# Editing a minibinder against a GNAT family acetyltransferase

A tyrosine stands on one of the strands that line this site, offering a binder both a ring to lean on and a hydroxyl to pair with. It belongs to a GNAT family N-acetyltransferase from Alphaproteobacteria.

Target: MTTEYELQEAHPADYPAAIEMTNRAYRDIAGQAEWKVETLIQGTRIDESLLRDDLAASGARLLIWRDTAGAHIGHVRLDDNGDGSWYLAMLTVKPEIQDGGLGTKLLAAAEDFAVTHGARRMRLSVVHQRAELIAWYERRGYARTGETEPFPYGDDRFGRPARNDLFFEILEKELLRGC

The starting binder had 75 residues in three helices: SREERVALARRQLEALREPAEAWAEEARRGGPSKKVRRLAFNTYLQYLPLFGPYAEELPEEMEEVAALLREVLRS

Predicted structure:
């Protein structure tokens, strides 16, 4: 049975569309608040050169998720940590597509890709304020590791009390080969 | 209130600037470690956008942090 979607390693020509979709999707997720402003473009926007440099320096892969017509409907960044764990970031589905199951399908496709390339575990970071997103990952088999970033509780170099609300939850899932 | 949220956002950006400065210093000394690069990337991608609603009030504070993070990521 042919899948209706395919993950393909990005070419540099794909980067502008991936960046634009990512920035737009984050506006939607955080836009349960007041996000409508072009300021993400000015101050915090990932630009093409920044993405290119990051992928080159990290060795991570950006995978484009395409439908049978070749349309870019989502993407994900995967990084092989070299210890059997892989790291997932930039999981993005085109926000105009109102199909809540696409995120689940993309995540599963990313996990399958990683397993095919030797992964045993998948890790990711979510800002702690996004409790609904954390719960979404938990329903898909991820568990909080108890680790946090960038301000681990035992790291005195950055102070603790004023920075407790500036951390990522680290989630992890065991990946089963051949299941 | 919005005034209280702007004040909180200012304090959070100021607090984030310190580790961003340390990450940028590491990057200048010989390139960022894999951990530092990941932290900068996630902060740039996930945390800075949360301040977007306050960008008109805090443009310099946001740009100061963003510039430091870009320095790390481009190293």
């Amino acid at each position: 049975m042919t899948t209706e979607y395919e993950l393909q390693e990005a070419h540099p020509a794909d980067y502008p569309a991936a960046i634009e979709m990512t920035n737009r999707a984050y506006r939607d997720i955080a836009g349960q608040a007041e996000w409508k402003v072009e300021t993400l473009i000015q101050g915090t926007r990932i630009d093409e050169s920044l993405l290119r440099d990051d992928l080159a320096a990290s060795g991570a892969r950006l995978l484009i998720w395409r439908d049978t017509a070749g349309a870019h409907i989502g993407h994900v960044r995967l990084d092989d940590n070299g210890d059997g764990s892989w790291y997932l970031a930039m999981l993005t589905v085109k926000p105009e597509i109102q199909d809540g199951g696409l995120g689940t399908k993309l995540l599963a496709a990313a996990e399958d890709f990683a397993v095919t390339h030797g992964a045993r575990r998948m890790r990711l970071s979510v800002v702690h304020q996004r409790a609904e997103l954390i719960a979404w990952y938990e329903r898909r088999g991820y568990a909080r590791t108890g680790e946090t970033e960038p301000f681990p509780y035992g790291d005195d170099r950055f102070g603790r009390p004023a920075r407790n609300d500036l951390f990522f939850e680290i989630l992890e899932k065991e990946l089963l080969r051949g299941c | 209130s919005r005034e209280e949220r702007v004040a909180l956002a200012r304090r959070q950006l100021e607090a984030l600037r310190e580790p961003a400065e340390a990450w940028a210093e590491e990057a200048r000394r010989g390139g960022p470690s894999k951990k530092v690069r990941r932290l900068a990337f996630n902060t740039y991608l996930q945390y800075l956008p949360l301040f977007g609603p306050y960008a008109e009030e805090l443009p310099e504070e946001m740009e100061e942090v963003a510039a430091l993070l870009r320095e790390v990521l481009r190293s």

All structures and binding effects here were computed, not measured, and may be mistaken. Each design was made from the best one so far, the parent, and compared with it. Edited residues always belong to the binder.

## The middle helix and the rim of the site

Tyr44→Asp, compared with the parent, was predicted to reduce affinity sharply. The tyrosine had rested against target Thr44, Arg45, Ile46 and Leu50 and hydrogen-bonded to the Arg45 backbone. With aspartate, no reliable pose emerged. A short, charged side chain probably could not replace the ring's broad contact.

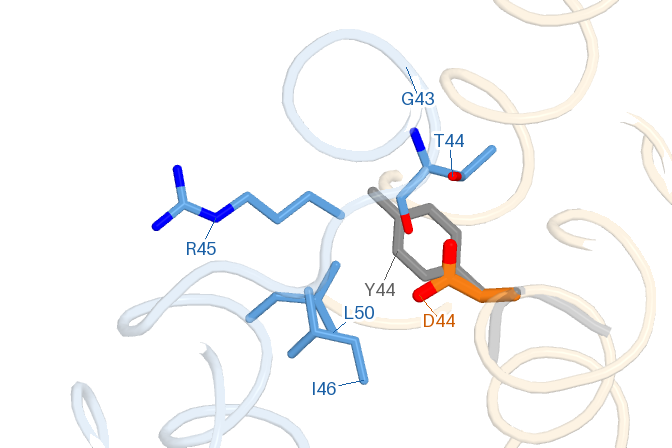
Tyr44→Asp laid onto the parent's pose near target Thr44, Arg45, Ile46 and Leu50, with the old side chain gray, the new one orange and target residues blue. Dashes in these pictures mark polar contacts in a single prediction; a bond that most other predictions lack is treated as absent in the text.

Introduced together, Leu8→Val + Tyr47→Asp + Ala55→Met gave a severely compromised predicted affinity, and the binder could not be placed with confidence. Tyr47 had lain against target Val127, Leu166 and Phe168, hydrogen-bonding to Gln129 and nearby backbone. Leu8 had only grazed target Asp165, and Ala55 had touched Thr39. Losing the tyrosine is the likeliest cause, though it was not tested alone.

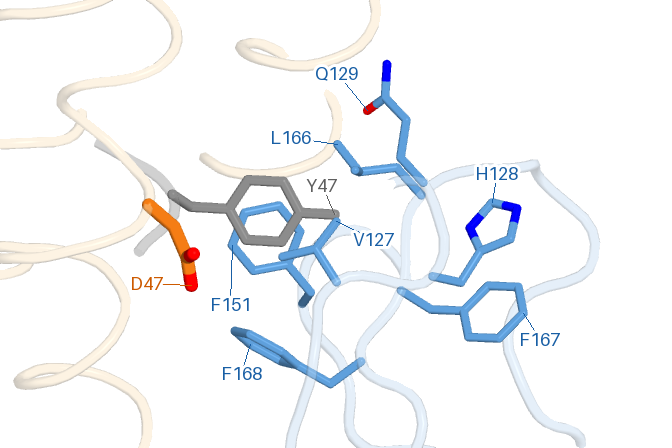
Tyr47→Asp among target Val127, Gln129, Leu166, Phe167 and Phe168.

Following Leu8→Phe, the target was expected to be bound about as well as by the parent. The ring reached target Asn164, where leucine had only skimmed Asp165, while binder Tyr47 lost its hydrogen bond to Gln129. Extra bulk at this polar edge seemed to offer little.

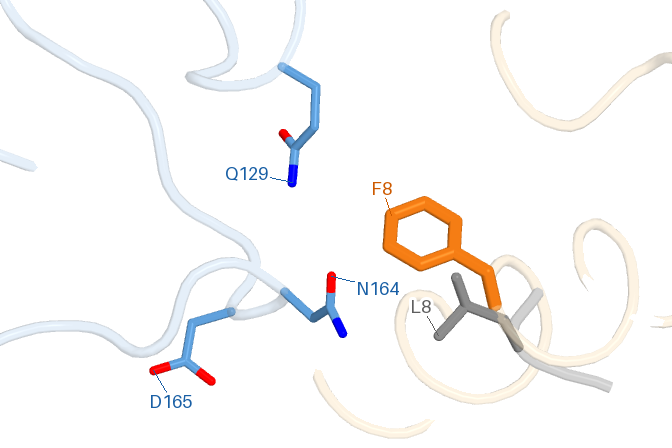
Leu8→Phe beside target Gln129, Asn164 and Asp165.

The modeled complex suggested that Phe51→Asp loosened binding. Phenylalanine had only brushed target Trp35 and Leu166. Aspartate met target Arg45, but the pose shifted, and binder Leu50 and Pro53 lost their respective contacts with Val127 and Trp35. The ring may have helped support the binder's own shape.

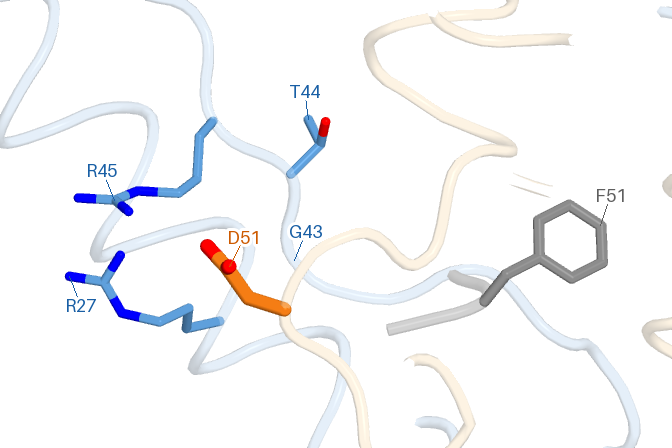
Phe51→Asp near target Arg27, Thr44 and Arg45, with the parent laid onto the new pose.

Lys34→His appeared in the model to leave binding unaffected. Lysine's salt bridge to target Asp79 and hydrogen bond to the Asp80 backbone gave way to a contact with Ser58. Binder Arg38 paired with Asp79 instead, which may have offset the loss.

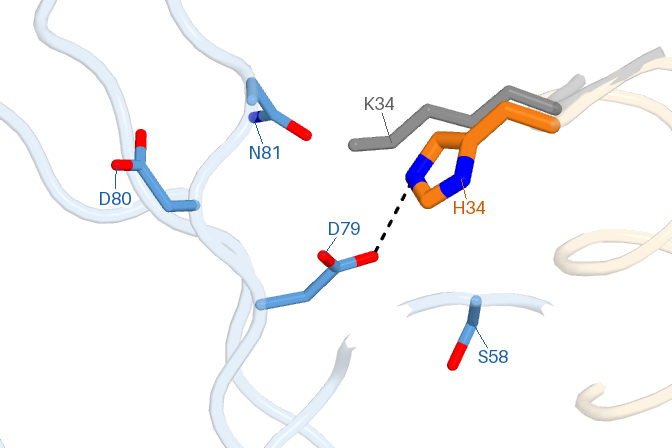
Lys34→His near target Ser58, Asp79, Asp80 and Asn81.

## Leucines at the end of the middle helix

Leu50→His was predicted to preserve affinity. The leucine had leaned on target Val127, whereas histidine found no lasting partner. That small hydrophobic contact was apparently dispensable.

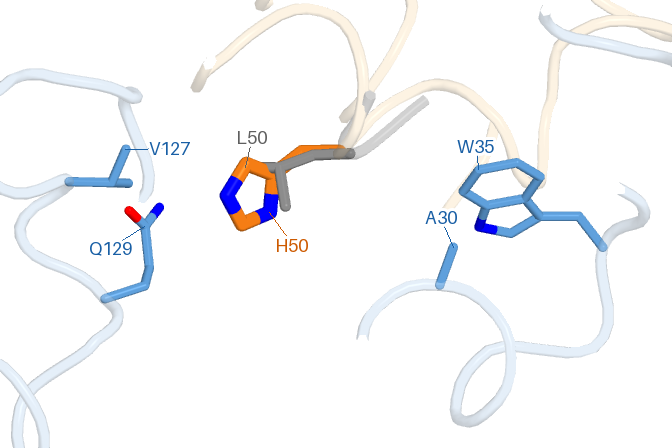
Leu50→His near target Trp35, Val127 and Gln129.

With Leu48→Ile, computed affinity was conserved. Both isomers lay against target Thr44, so moving the branch point changed little locally. Elsewhere, binder Tyr47 switched its hydrogen bond from target Gln129 to His128.

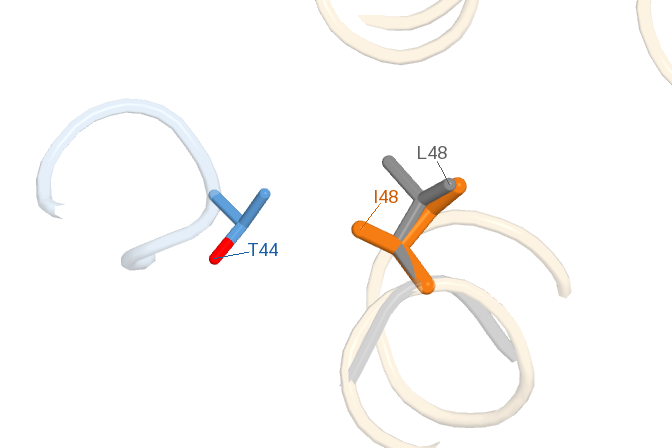
Leu48→Ile against target Thr44.

After Leu50→Tyr, predicted binding again matched the parent's. The ring kept the contact with target Val127 and added Trp35 and Leu166, while binder Tyr47 lost its bond to Gln129. Neither shedding nor adding contacts at this position had mattered much, so the parent was still the starting design.

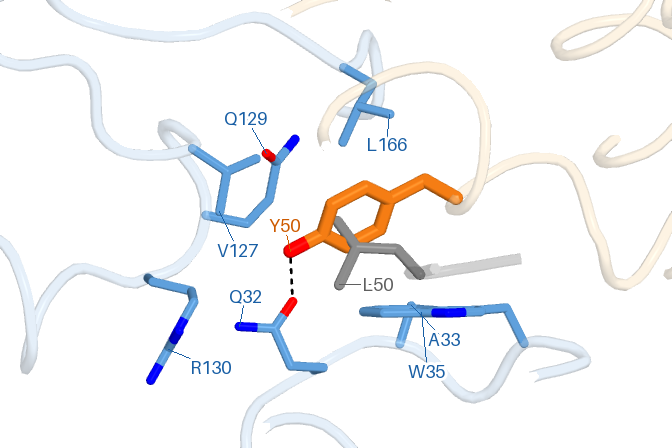
Leu50→Tyr among target Trp35, Val127, Gln129 and Leu166.

## The strand tyrosine and the flanking surfaces

The model suggested that Asn42→Glu tightened binding. Asparagine had hydrogen-bonded to the strand tyrosine, target Tyr87, and touched Phe168. Glutamate kept both interactions and also packed against Tyr87. Its extra methylene may have improved the fit, and a carboxylate is a good acceptor for a tyrosine hydroxyl. This design became the parent.

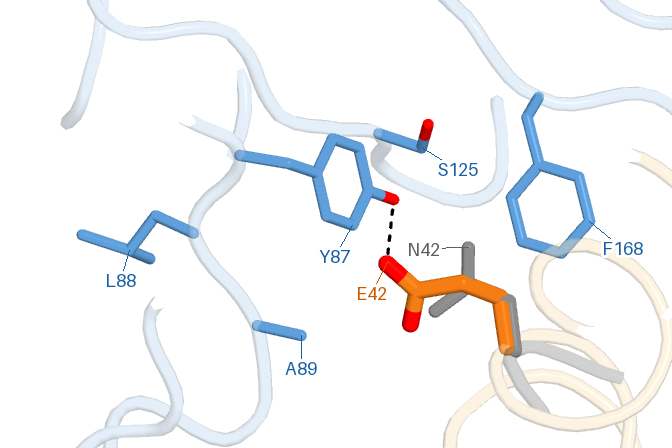
Asn42→Glu beside target Tyr87, Ser125 and Phe168.

Leu16→Asp appeared to impair modeled binding severely, leaving no trustworthy pose. Leucine had sat against target Phe151. A carboxylate is costly to strip of water beside such a ring, and it may also have unsettled the binder's first helix.

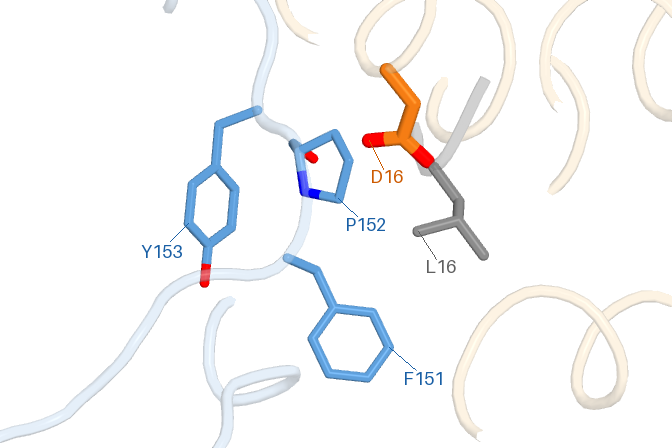
Leu16→Asp near target Phe151, Pro152 and Tyr153.

Ala55→Gly was predicted to leave affinity about where it was. Alanine, in a binder loop, had touched target Thr39, while glycine only grazed Ile41. The methyl group seemed to contribute little.

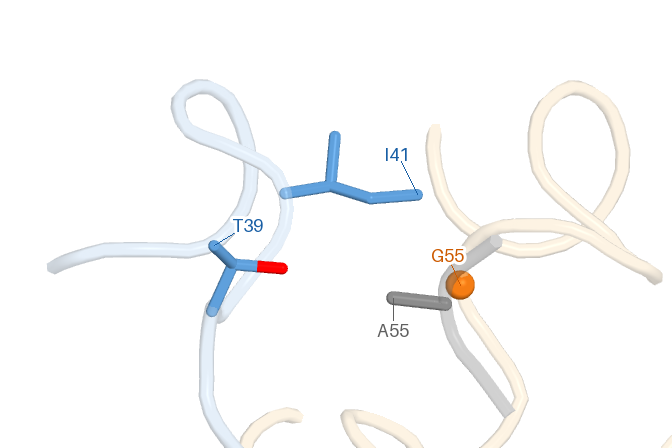
Ala55→Gly near target Thr39 and Ile41.

## The third helix and its neighbors

Together, Arg37→Ile + Glu63→Gln + Leu73→Trp gave a greatly compromised predicted affinity, with no dependable pose. Arg37 had rested on target Ala57 and Leu73 on target Leu50, while Glu63 had hardly reached Gly43. Tryptophan may have crowded the target helix, or isoleucine fitted poorly in place of a flexible arginine, but the effects cannot be separated.

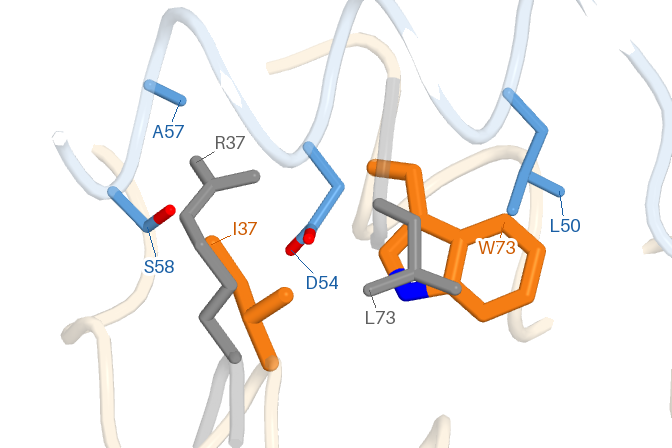
Leu73→Trp and Arg37→Ile laid onto the parent's pose near target Leu50, Asp54, Ala57 and Ser58.

Following Ala67→Arg, the target was expected to be bound better than by the parent. Neither residue touched the target consistently, so the contacts do not explain the gain. A long-range attraction to acidic target residues is one possibility. The new parent carried Asn42→Glu + Ala67→Arg.

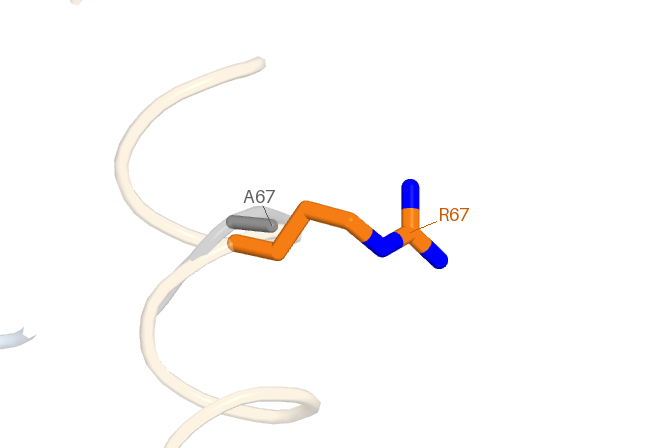
Ala67→Arg, with no target residue close enough to draw.

The modeled complex suggested that Gln12→Lys + Leu48→Phe + Glu63→Met did not change binding. Position 12 moved from target Leu166 to Asp165, position 48 stayed on Thr44, and methionine reached Ile41. The salt bridge to target Asp47 passed from binder Arg74 to Arg70. Contacts were rearranged without evident net benefit.

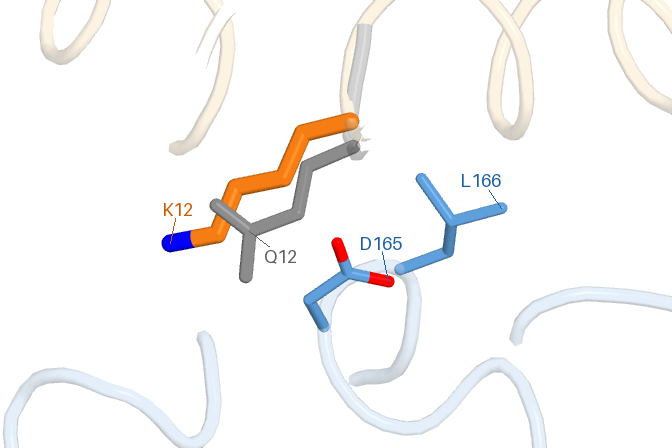
Gln12→Lys beside target Asp165 and Leu166.

## Acidic and aromatic patches

Lys35→Arg appeared to leave computed binding unaffected. Lysine had scarcely reached target Glu149, whereas arginine formed a salt bridge with it and hydrogen-bonded to the Pro150 backbone. Binder Arg38, however, left Glu149 for target Asp79 and Asn81. One arginine had taken over another's partner, perhaps limiting any gain.

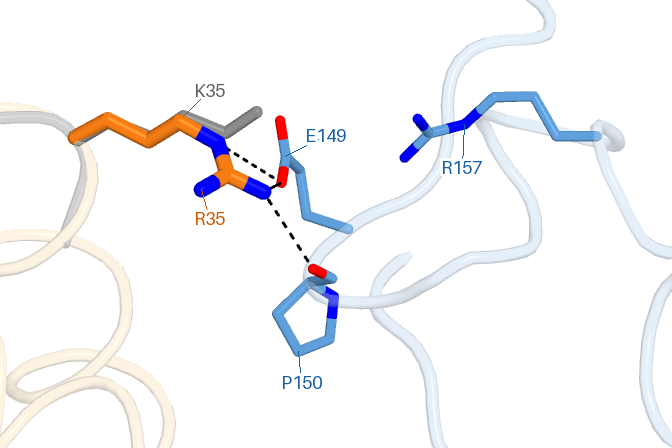
Lys35→Arg near target Glu149, Pro150 and Arg157.

Ala15→Trp + Lys34→His + Ala66→Tyr was predicted to reduce affinity. Both alanines had been at the margin of contact. Tryptophan now met target Ala162 and Leu166, tyrosine met Thr44 and Arg45, and histidine replaced the Asp79 salt bridge with a hydrogen bond. Lys34→His alone had been neutral in an earlier parent, which casts suspicion on the two large rings without singling out either.

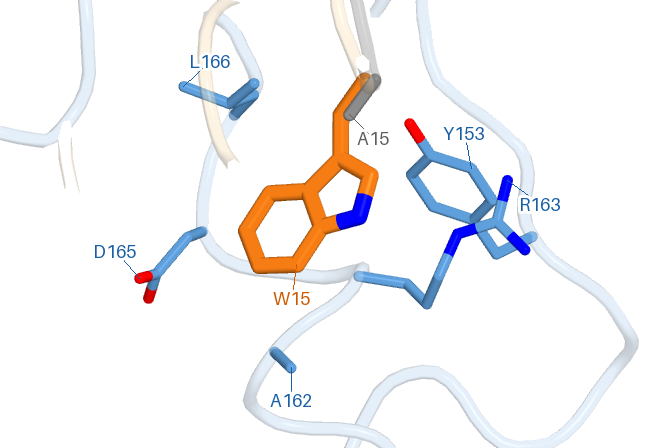
Ala15→Trp among target Ala162, Arg163, Asp165 and Leu166.

Introduced into the parent, Phe41→Leu compromised predicted affinity. The ring had spanned target Asp54, Arg77 and Met90, but leucine reached only Arg77. A broad, flat side chain probably filled this space better, and aromatic faces pair well with arginine.

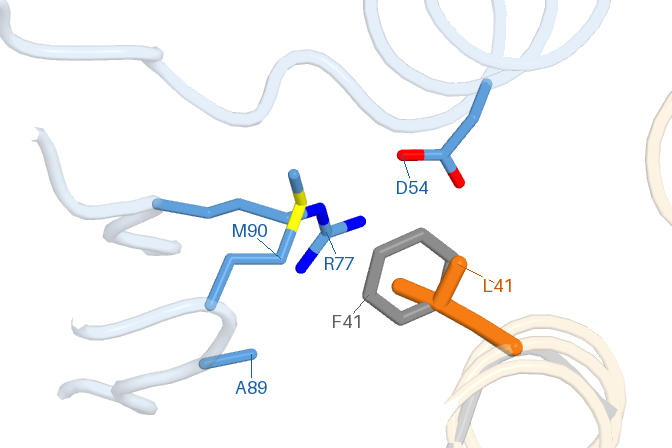
Phe41→Leu among target Asp54, Arg77, Ala89 and Met90.

With Leu8→Glu + Pro19→Val + Lys35→Arg, the target was expected to be bound better than by the parent, and all three edits were kept. Valine lay against target Phe151, where the parent's proline had no stable contact, and binder Trp23 moved from Pro150 to the same ring. Arg35 again paired with target Glu149. Glu8 sat near target Asp165, a like charge that is hard to read as helpful. Since Lys35→Arg alone had been neutral, better packing or a more regular helix without proline is a plausible explanation, but neither was isolated.

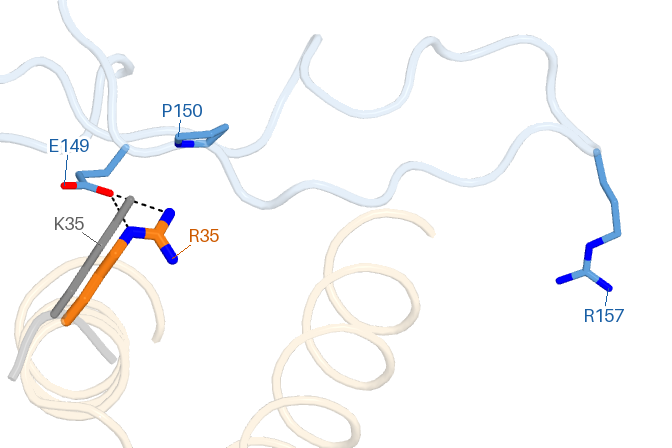
Lys35→Arg beside target Glu149, Pro150 and Arg157.

## The whole interface

That last design was the best overall, carrying Leu8→Glu + Pro19→Val + Lys35→Arg + Asn42→Glu + Ala67→Arg. It had a confidently modeled interface and was predicted to bind far better than the starting design.

Final sequence: SREERVAEARRQLEALREVAEAWAEEARRGGPSKRVRRLAFETYLQYLPLFGPYAEELPEEMEEVARLLREVLRS

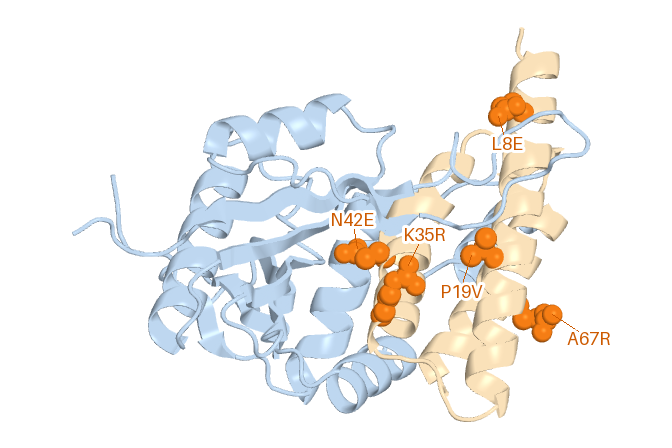
The final complex, with the target pale blue, the binder pale orange and the side chains that differ from the start shown as orange spheres.

The predictions favor an interface carried by the binder's middle helix, with aromatic side chains at three positions: Phe41 against target Arg77, Tyr44 along the target stretch from Thr44 to Ile46, and, on less direct evidence, Tyr47 among target Val127, Leu166 and Phe168. Position 42 suits a glutamate that both bonds to and packs against target Tyr87. Binder Leu45 and Gln46 complete this surface but were never varied.

Around that core, the models favor hydrophobic residues facing target Phe151, notably Leu16 and possibly Val19, and arginine at 67 for reasons that remain unclear. Basic side chains complement target Asp47, Asp79 and Glu149, though trading partners among them brought no predicted gain by itself. Binder positions 8, 34, 48, 50 and 55 tolerated the single edits tried.

The predictions argue against aspartate in place of the hydrophobic residues at 16, 44, 51 and probably 47, against shrinking Phe41 to leucine, and more tentatively against adding large rings at 15, 66 or 73 just to make more contact.